# A nanobody against a Sulfitobacter DUF3617 protein

This site on the DUF3617 domain-containing protein from Sulfitobacter poses a mixed chemical problem. Its strands display methionines, leucines and aromatic rings close to a number of acidic side chains. A binder has to cover the greasy surface while leaving the neighbouring charges either in water or with a polar partner.

Target sequence: MRALWVLILLPSFALAGPYDGRYRPDVDVSADWDCTTIGQDGGAIAIANGAFFGVESRCALQNETAVRDMDATLFDLVCSGEGEAWQRRVMVMKTQSGIAMIENGGTVMRLRRCE

Starting nanobody: EVQLVESGGGLVQAGGSLRLSCAASGFTHSNSTMGWYRQAPGKQRVVVASIYGPRMTYYSNSVKGRFTISRDNAKNTVYLQMNSLKPEDTAVYYCAKSAGFFWELNEENVDYWGQGTQVTVSS

Predicted complex (target, then binder):
């Protein structure tokens, strides 16, 4: 009897990025966002599949660099929306309640995780 | 060509109100951050208030609760309602625009500036 070796191919699951999720601005005026309608004011901001989805805008997350000894990563954001294109390098840092995004010059945008 | 044109500046008594307007032309969009800086004589230009989209706002601590920024995307215009004005609010006020989604303006990322409008608050 010949032993039949069956090669079991397990499904490969796409790994979620460390910042993947749905978010809302961490400010009082945004408390009523629905956390469902991605990419719209009053809906949700999202990070998924190597992209940042802002209000009426989309950015590819490129050229990542992990920040040593911090829960933070530098990205180039390559963005477009409503007929404009732009780029910015930002740091994305995990926080207790979501993420913070920091740009050169020290401006901080805090996002609260929707769920 | 992008142009930002401020209006509504002038002389007002302390405790009074003014409404500044910034009409933008040469771009179509709600995806930019717009707002106001001011520069008092001999001082650095500093951010006052900014807005991204229709409701994402930033206010400096010195104006929070007194000033309100708003935006009319159909008119491509940003407004600054200034209430309870103080002599220390006296400055040239500049409209500013930055591409992007940070609702707090960063001067290093401002792409376009207006010419400025003088606000003078007398005691």
């Amino acid at each position: 009897m010949r032993a039949l070796w069956v090669l079991i191919l397990l499904p490969s699951f796409a790994l979620a990025g460390p910042y993947d999720g749905r978010y809302r601005p961490d400010v009082d005026v945004s408390a009523d966002w629905d956390c469902t309608t991605i990419g719209q004011d009053g809906g949700a901001i999202a990070i998924a599949n190597g992209a940042f989805f802002g209000v009426e805008s989309r950015c590819a997350l490129q050229n990542e660099t992990a920040v040593r000894d911090m829960d933070a990563t530098l990205f180039d954001l390559v963005c477009s929306g409503e007929g404009e294109a732009w780029q910015r390098r930002v740091m994305v840092m995990k926080t207790q309640s979501g993420i913070a995004m920091i740009e050169n010059g020290g401006t901080v945008m805090r996002l609260r995780r929707c769920e | 060509e992008v142009q930002l044109v401020e209006s509504g500046g002038g002389l007002v008594q302390a405790g009074g109100s003014l409404r500044l307007s910034c009409a933008a032309s040469g771009f179509t969009h709600s995806n930019s951050t717009m707002g106001w800086y001011r520069q008092a004589p001999g001082k650095q230009r500093v951010v006052v208030a900014s807005i991204y989209g229709p409701r994402m706002t930033y206010y400096s601590n010195s104006v929070k609760g007194r000033f309100t920024i708003s935006r009319d995307n159909a008119k491509n215009t940003v407004y600054l309602q200034m209430n309870s004005l103080k002599p220390e609010d006296t400055a040239v006020y500049y409209c500013a625009k930055s591409a992007g989604f940070f609702w707090e303006l960063n001067e290093e990322n401002v792409d376009y500036w207006g010419q400025g409008t003088q606000v003078t608050v007398s005691s």

Every structure and every effect on binding described here is computed, not measured. Numbering runs sequentially along each chain rather than by an antibody scheme. Each step makes one swap in the parent sequence, meaning the best design so far.

## CDR3 against the target's strands

The first step, W103M, scores far below the parent sequence. The binder's tryptophan lies against target P25, V27, M109 and L111, and with methionine there the complex cannot be modelled reliably. Methionine is hydrophobic too, so the likely loss is the broad, rigid ring that spans these residues.

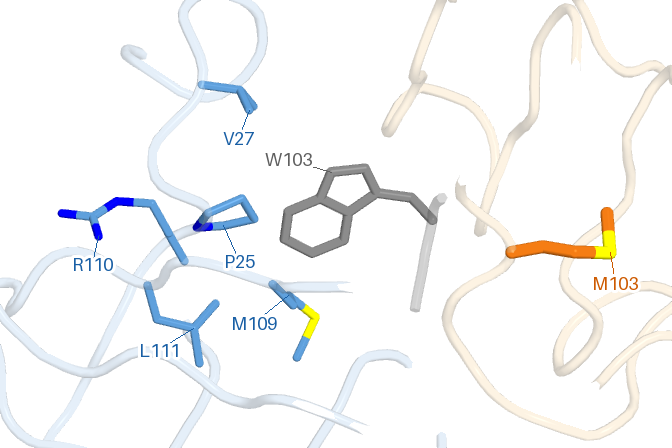
W103M laid onto the parent's pose near target P25, V27, M109 and L111, with the old side chain gray, the new one orange and target residues blue. In every panel, a dashed line is a polar contact in that particular model; the discussion ignores those that don't recur across predictions.

N106I is predicted to destabilize the complex severely. The binder's asparagine hydrogen-bonds to target E103, T107 and the backbone of N104. The variant has no dependable placement, but an isoleucine side chain cannot make those bonds, which plausibly accounts for the drop.

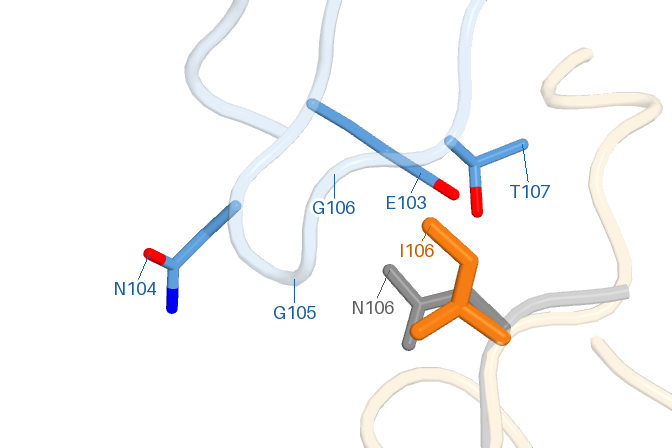
N106I laid onto the parent's pose, beside target E103, N104 and T107.

## CDR1 at the acidic edge

With F27N, the design scores level with the parent sequence, and the swap is not kept. The binder's phenylalanine only grazes target E84, and asparagine similarly skims E82, G83 and E84. A backbone hydrogen bond from binder A99 to target R88 disappears without evident cost. The ring seems to contribute little to this interface.

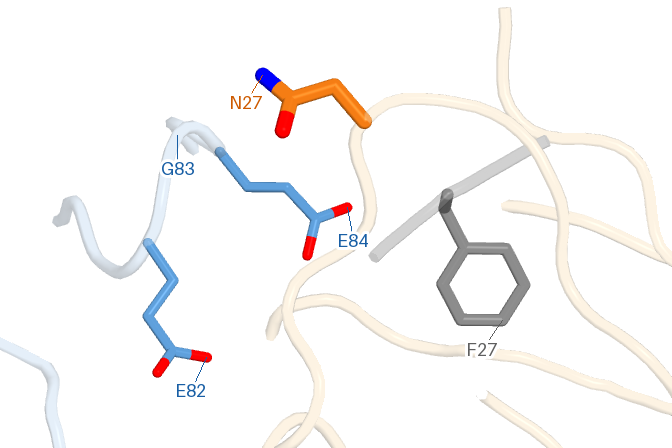
F27N beside target E82, G83 and E84.

## Along the CDR3 loop

N109D scores far below the parent sequence. The binder's asparagine rests on target R88 and hydrogen-bonds to E103, whereas the aspartate variant yields no trustworthy model. Aspartate has nearly the same shape and might suit the arginine, but it cannot donate a hydrogen bond and would probably repel E103.

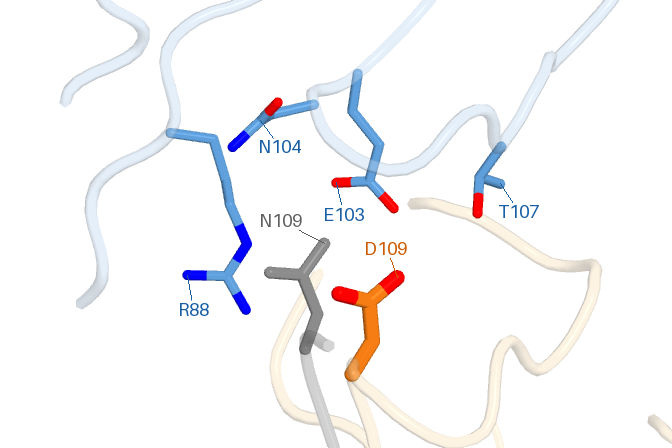
N109D with target R88, E103, N104 and T107.

A99W leaves predicted stability about where it was, so alanine stays. The binder's alanine touches target W86 and bonds through its backbone to R88, while tryptophan lies against E84 and W86. Binder N109 gains a hydrogen bond to the backbone of target N104 but leaves R88. The salt bridge from binder K97 to target E84 also goes, as does the bond from binder N106 to target E103. Gains and losses may simply cancel.

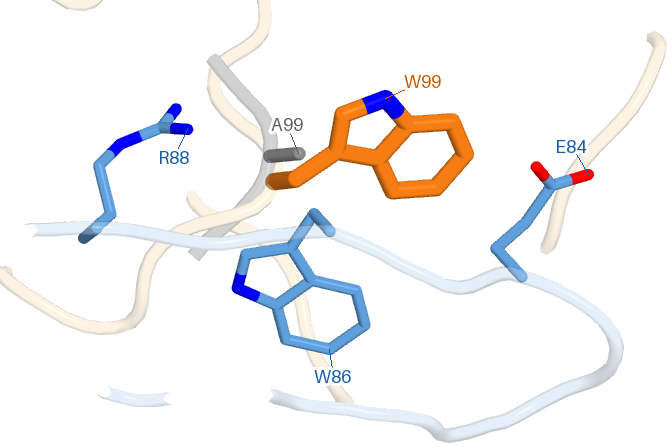
A99W near target E84, W86 and R88.

A large predicted destabilization follows F102W. The binder's phenylalanine sits among target V90, M101, E103, T107 and M109, and the tryptophan variant cannot be placed with confidence. A ring so closely surrounded may have no room to grow.

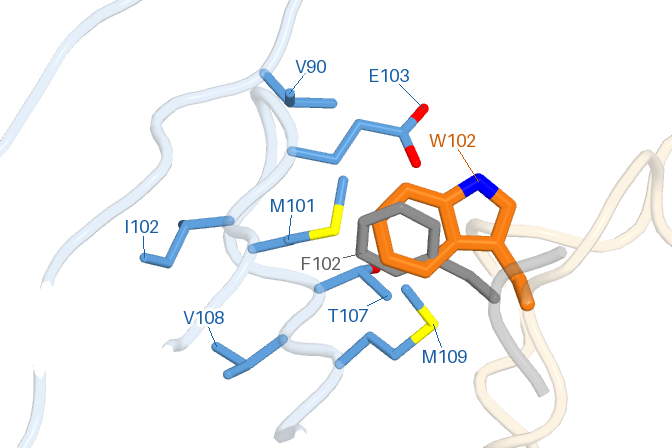
F102W among target V90, M101, E103, T107 and M109.

F102I also scores below the parent sequence, though by a smaller margin. Again there is no reliable geometry to inspect. A shorter, branched side chain would presumably fill the space between target V90, M101 and M109 less well. Together, the two swaps suggest that this position needs phenylalanine's size and shape as well as its hydrophobicity.

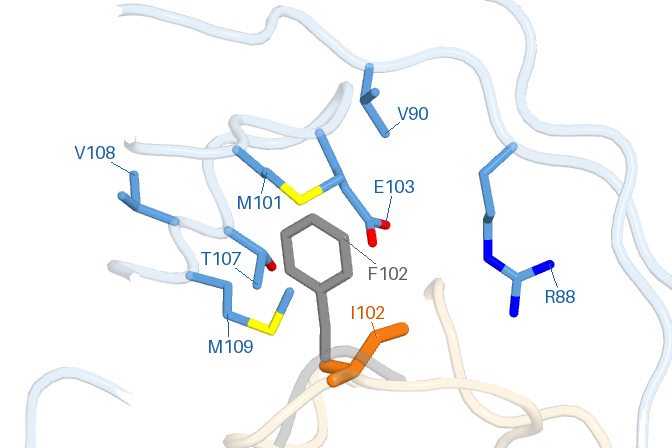
F102I with target V90, M101, E103, T107 and M109.

G100L is predicted to destabilize the complex greatly. The binder's glycine has only a glancing contact with target W86, and the leucine variant finds no convincing arrangement, so contacts do not explain the result. Glycine may allow a backbone turn or a close approach that the aromatic residues following it need.

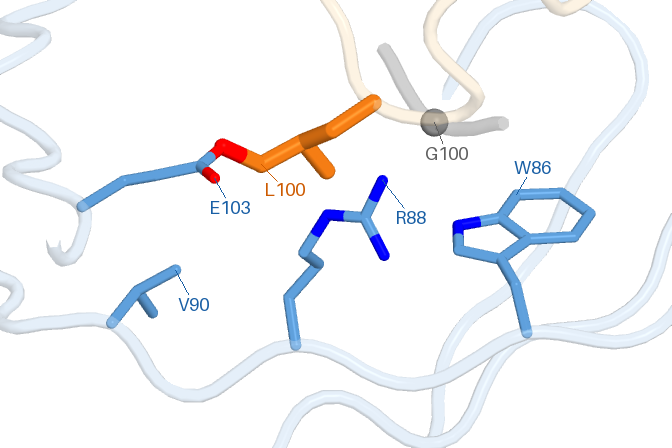
G100L near target W86, R88, V90 and E103.

K97R scores far below the parent sequence. The binder's lysine forms a salt bridge with target E84, and with arginine the binding geometry becomes uncertain. Since both are positive, charge alone appears insufficient, and the bulkier guanidinium group may fit poorly at the base of CDR3.

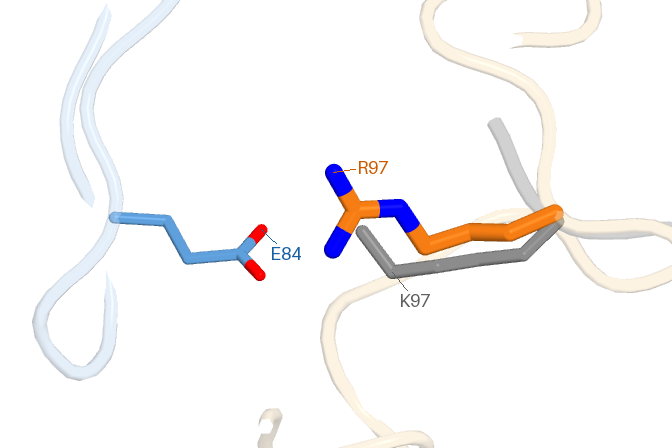
K97R laid onto the parent's pose, next to target E84.

## CDR2 and the surface around target P25 and D41

P54S is predicted to stabilize the complex and is carried forward. The binder's proline merely rests against target D41, whereas serine hydrogen-bonds to it through both backbone and side chain. Proline has neither a backbone NH nor a hydroxyl, so serine is plausibly the better partner for a carboxylate. Binder R55 gives up its salt bridge to D41, while binder M56 gains packing against target W33, and binder E108 against target N104.

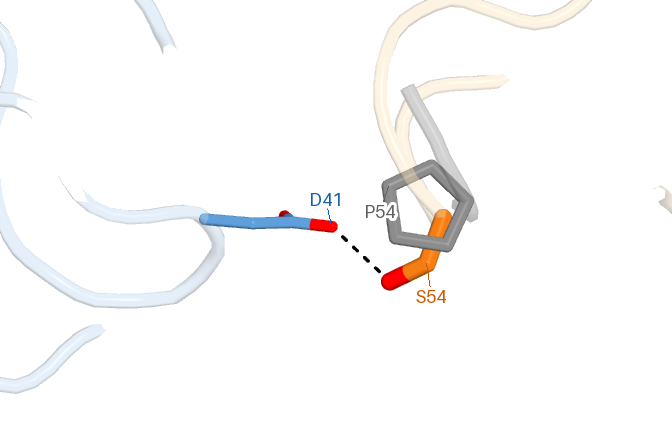
P54S beside target D41.

M56I scores above this new parent sequence and is kept as well. The binder's methionine contacts target P25 and W33, and isoleucine holds both while adding V27. Its branched, less flexible side chain seems to match this small hydrophobic patch more closely.

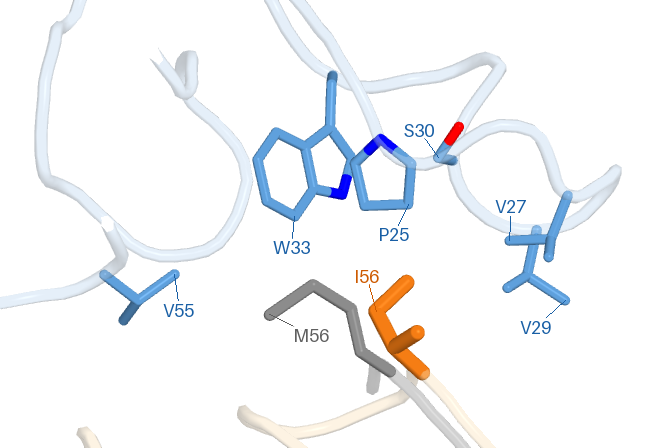
M56I with target P25, V27 and W33.

With W103K, the predicted complex is strongly destabilized. Where the binder's tryptophan covers target P25, V27, M109 and L111, lysine only brushes V27 and M109. Other contacts go too: binder I56 with target V27, binder F102 with target I102, and the hydrogen bond from binder N106 to target E103. As with methionine, a flexible chain appears unable to replace the ring, and lysine also brings charge to a nonpolar patch.

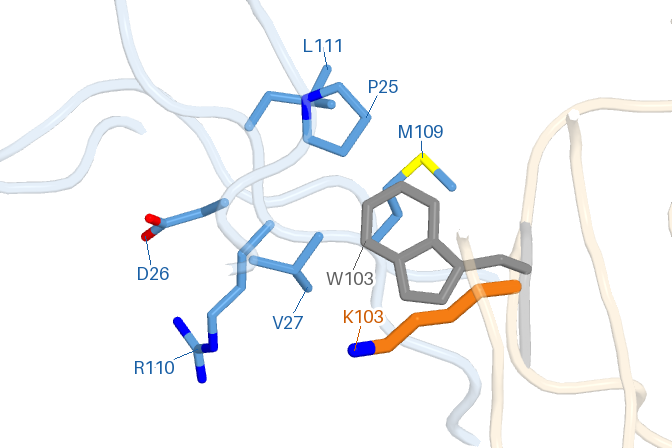
W103K near target P25, V27, M109 and L111.

## CDR1 beside target E82 and E84

H29K scores above the parent sequence and joins the retained swaps. The binder's histidine lies against target E82 and E84 and hydrogen-bonds to E84, yet lysine scarcely reaches E82. Binder N109 gains a hydrogen bond to target R88, while binder S30 loses its bond to E82 and binder N31 its contact with target E56. These changes do not readily explain the gain. Longer-range attraction between lysine and the acidic edge is one possibility.

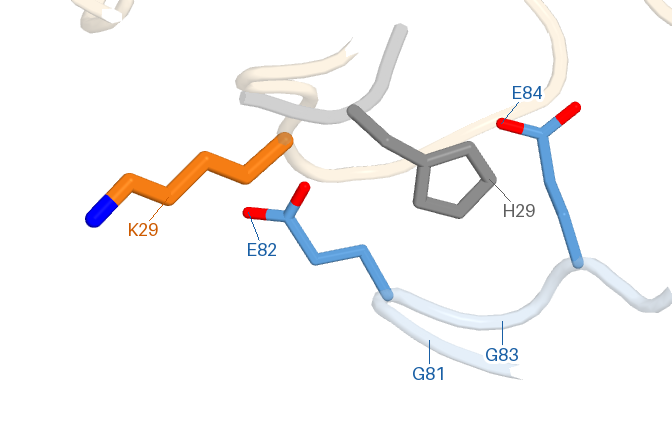
H29K beside target G81, E82, G83 and E84.

## The charged rim and the hydrophobic centre

R55Y is predicted to destabilize the complex by a wide margin. The binder's arginine makes a salt bridge with target D32, and tyrosine instead leans on V29 and hydrogen-bonds to D41. Those new contacts apparently cannot make up for removing a positive charge from an acidic neighbourhood.

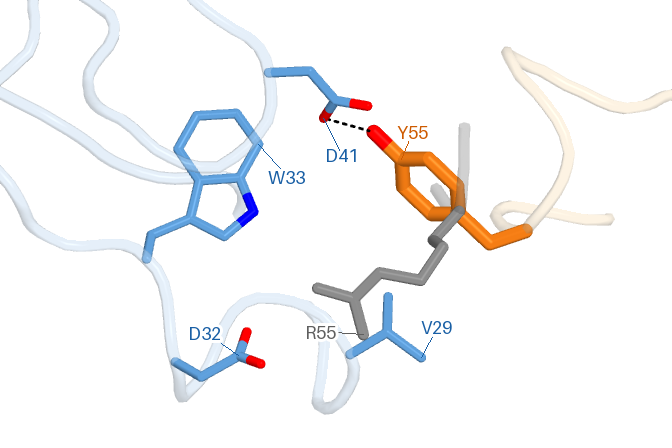
R55Y with target V29, D32, W33 and D41.

At the next step, F101R scores far below the parent sequence. The binder's phenylalanine nestles against target F52, L77, M101 and M109, and no credible placement emerges for the arginine variant. None of those side chains offers a countercharge, so burying a guanidinium group among them would probably be costly.

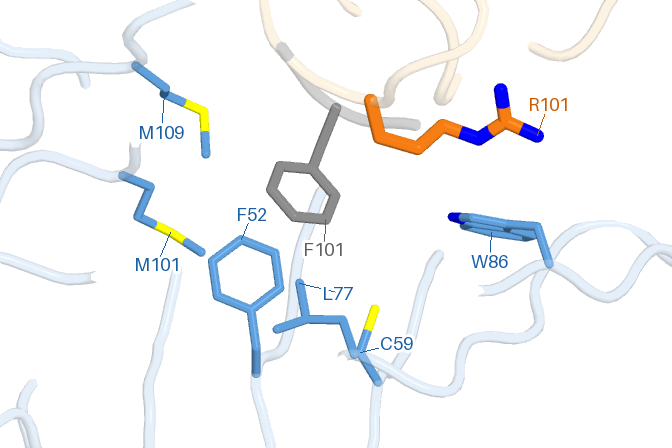
F101R among target F52, L77, M101 and M109.

S30N makes no appreciable difference to the prediction, and serine is retained. In the current parent sequence, binder S30 only skirts target E82 and E84, and asparagine has similarly faint contact with E82. Either small polar residue seems acceptable at this fringe.

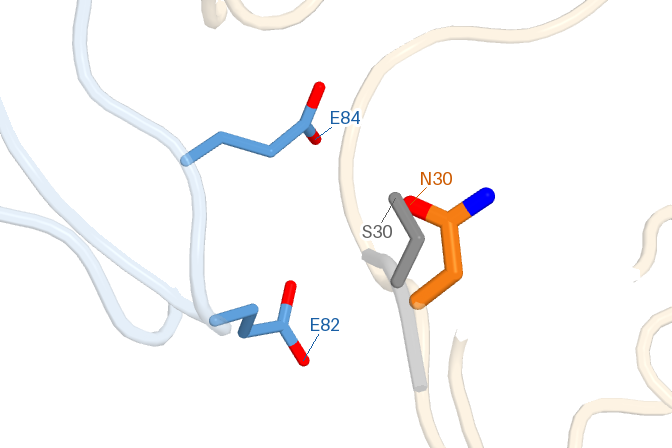
S30N near target E82 and E84.

R55W scores far below the parent sequence. Tryptophan trades the salt bridge with target D32 for packing against P25, V29 and W33. Binder S54 loses its hydrogen bonds to target D41, and binder Y52 its bond to the backbone of target V55, although binder N106 and N109 gain contacts elsewhere. Both aromatic swaps at this position suggest that the charge pair is worth more than added packing.

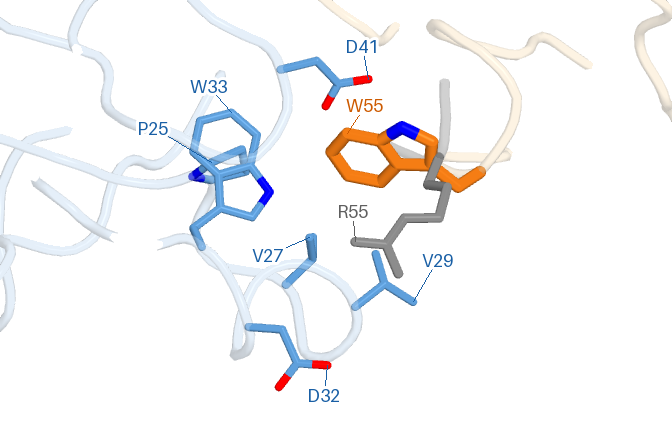
R55W with target P25, V29, D32, W33 and D41.

## CDR3 at the turn around target N104

N106E is predicted to destabilize the complex. The binder's asparagine lies against target E103 and hydrogen-bonds to it and to the backbone of N104. Glutamate instead contacts G105 and T107, bonding to T107. Binder F102 also loses contact with target V108, and binder N109 a hydrogen bond to target R88. The likely difficulty is that an acid replaces a hydrogen-bond donor beside target E103.

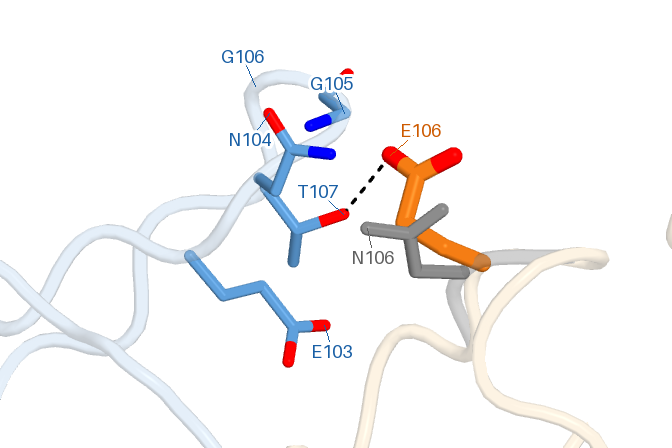
N106E beside target E103, N104, G105 and T107.

N106I, now made in the updated parent sequence, again scores far below it. Isoleucine touches target G105 and makes none of the asparagine's hydrogen bonds. Binder E108 loses its bond to target N104, and binder N109 its backbone bond to target R88, while binder N31 shifts from target V55 toward E56 and G81. Glutamate's milder penalty may reflect its ability to keep a polar contact here.

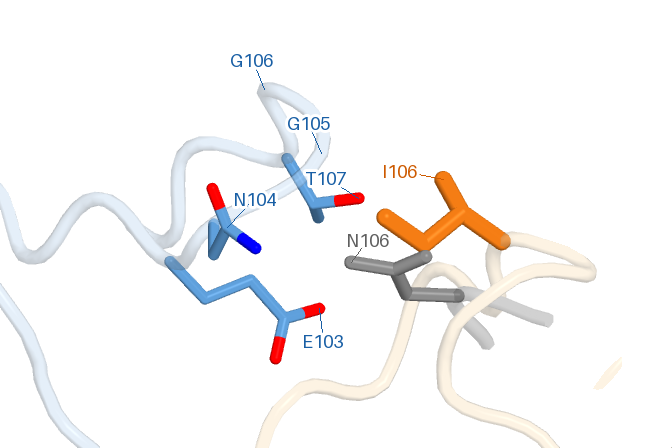
N106I with target E103, N104, G105 and T107.

## The whole interface

The best design carries H29K/P54S/M56I and scores far above the starting nanobody, with a confidently predicted interface.

Final sequence: EVQLVESGGGLVQAGGSLRLSCAASGFTKSNSTMGWYRQAPGKQRVVVASIYGSRITYYSNSVKGRFTISRDNAKNTVYLQMNSLKPEDTAVYYCAKSAGFFWELNEENVDYWGQGTQVTVSS

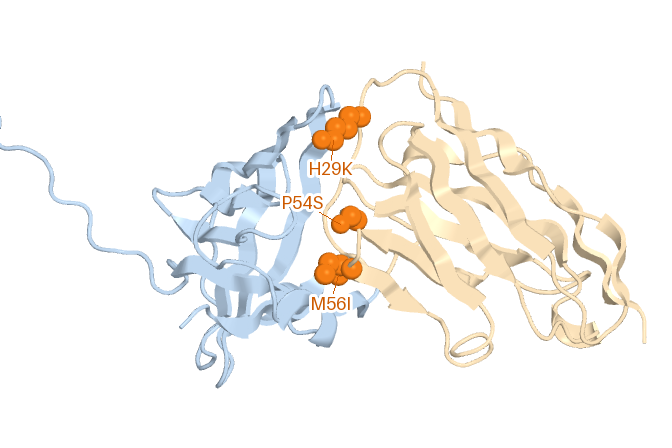
The final complex, with the target pale blue, the binder pale orange and the side chains changed by H29K/P54S/M56I as orange spheres.

The predictions favor an aromatic core in CDR3, with binder F101, F102 and W103 covering the hydrophobic surface around target M101 and M109. Every replacement tried there scores lower, including the hydrophobic ones. Around that core, they favor glycine at binder position 100, lysine at 97 to pair with target E84, and asparagines at 106 and 109 to donate hydrogen bonds to target E103.

In CDR2, the preferred pattern is a small hydrogen-bond donor at 54 for target D41, arginine at 55 for target D32, and a branched hydrophobic residue at 56 for target P25, V27 and W33. In CDR1, lysine is favored over histidine at 29, for reasons that remain uncertain. Binder positions 27, 30 and 99 each tolerate the one swap tried, without benefit.

The predictions argue against putting charge into the aromatic core, placing acids next to target E103, and trading the rim's salt bridges or hydrogen bonds for hydrophobic bulk.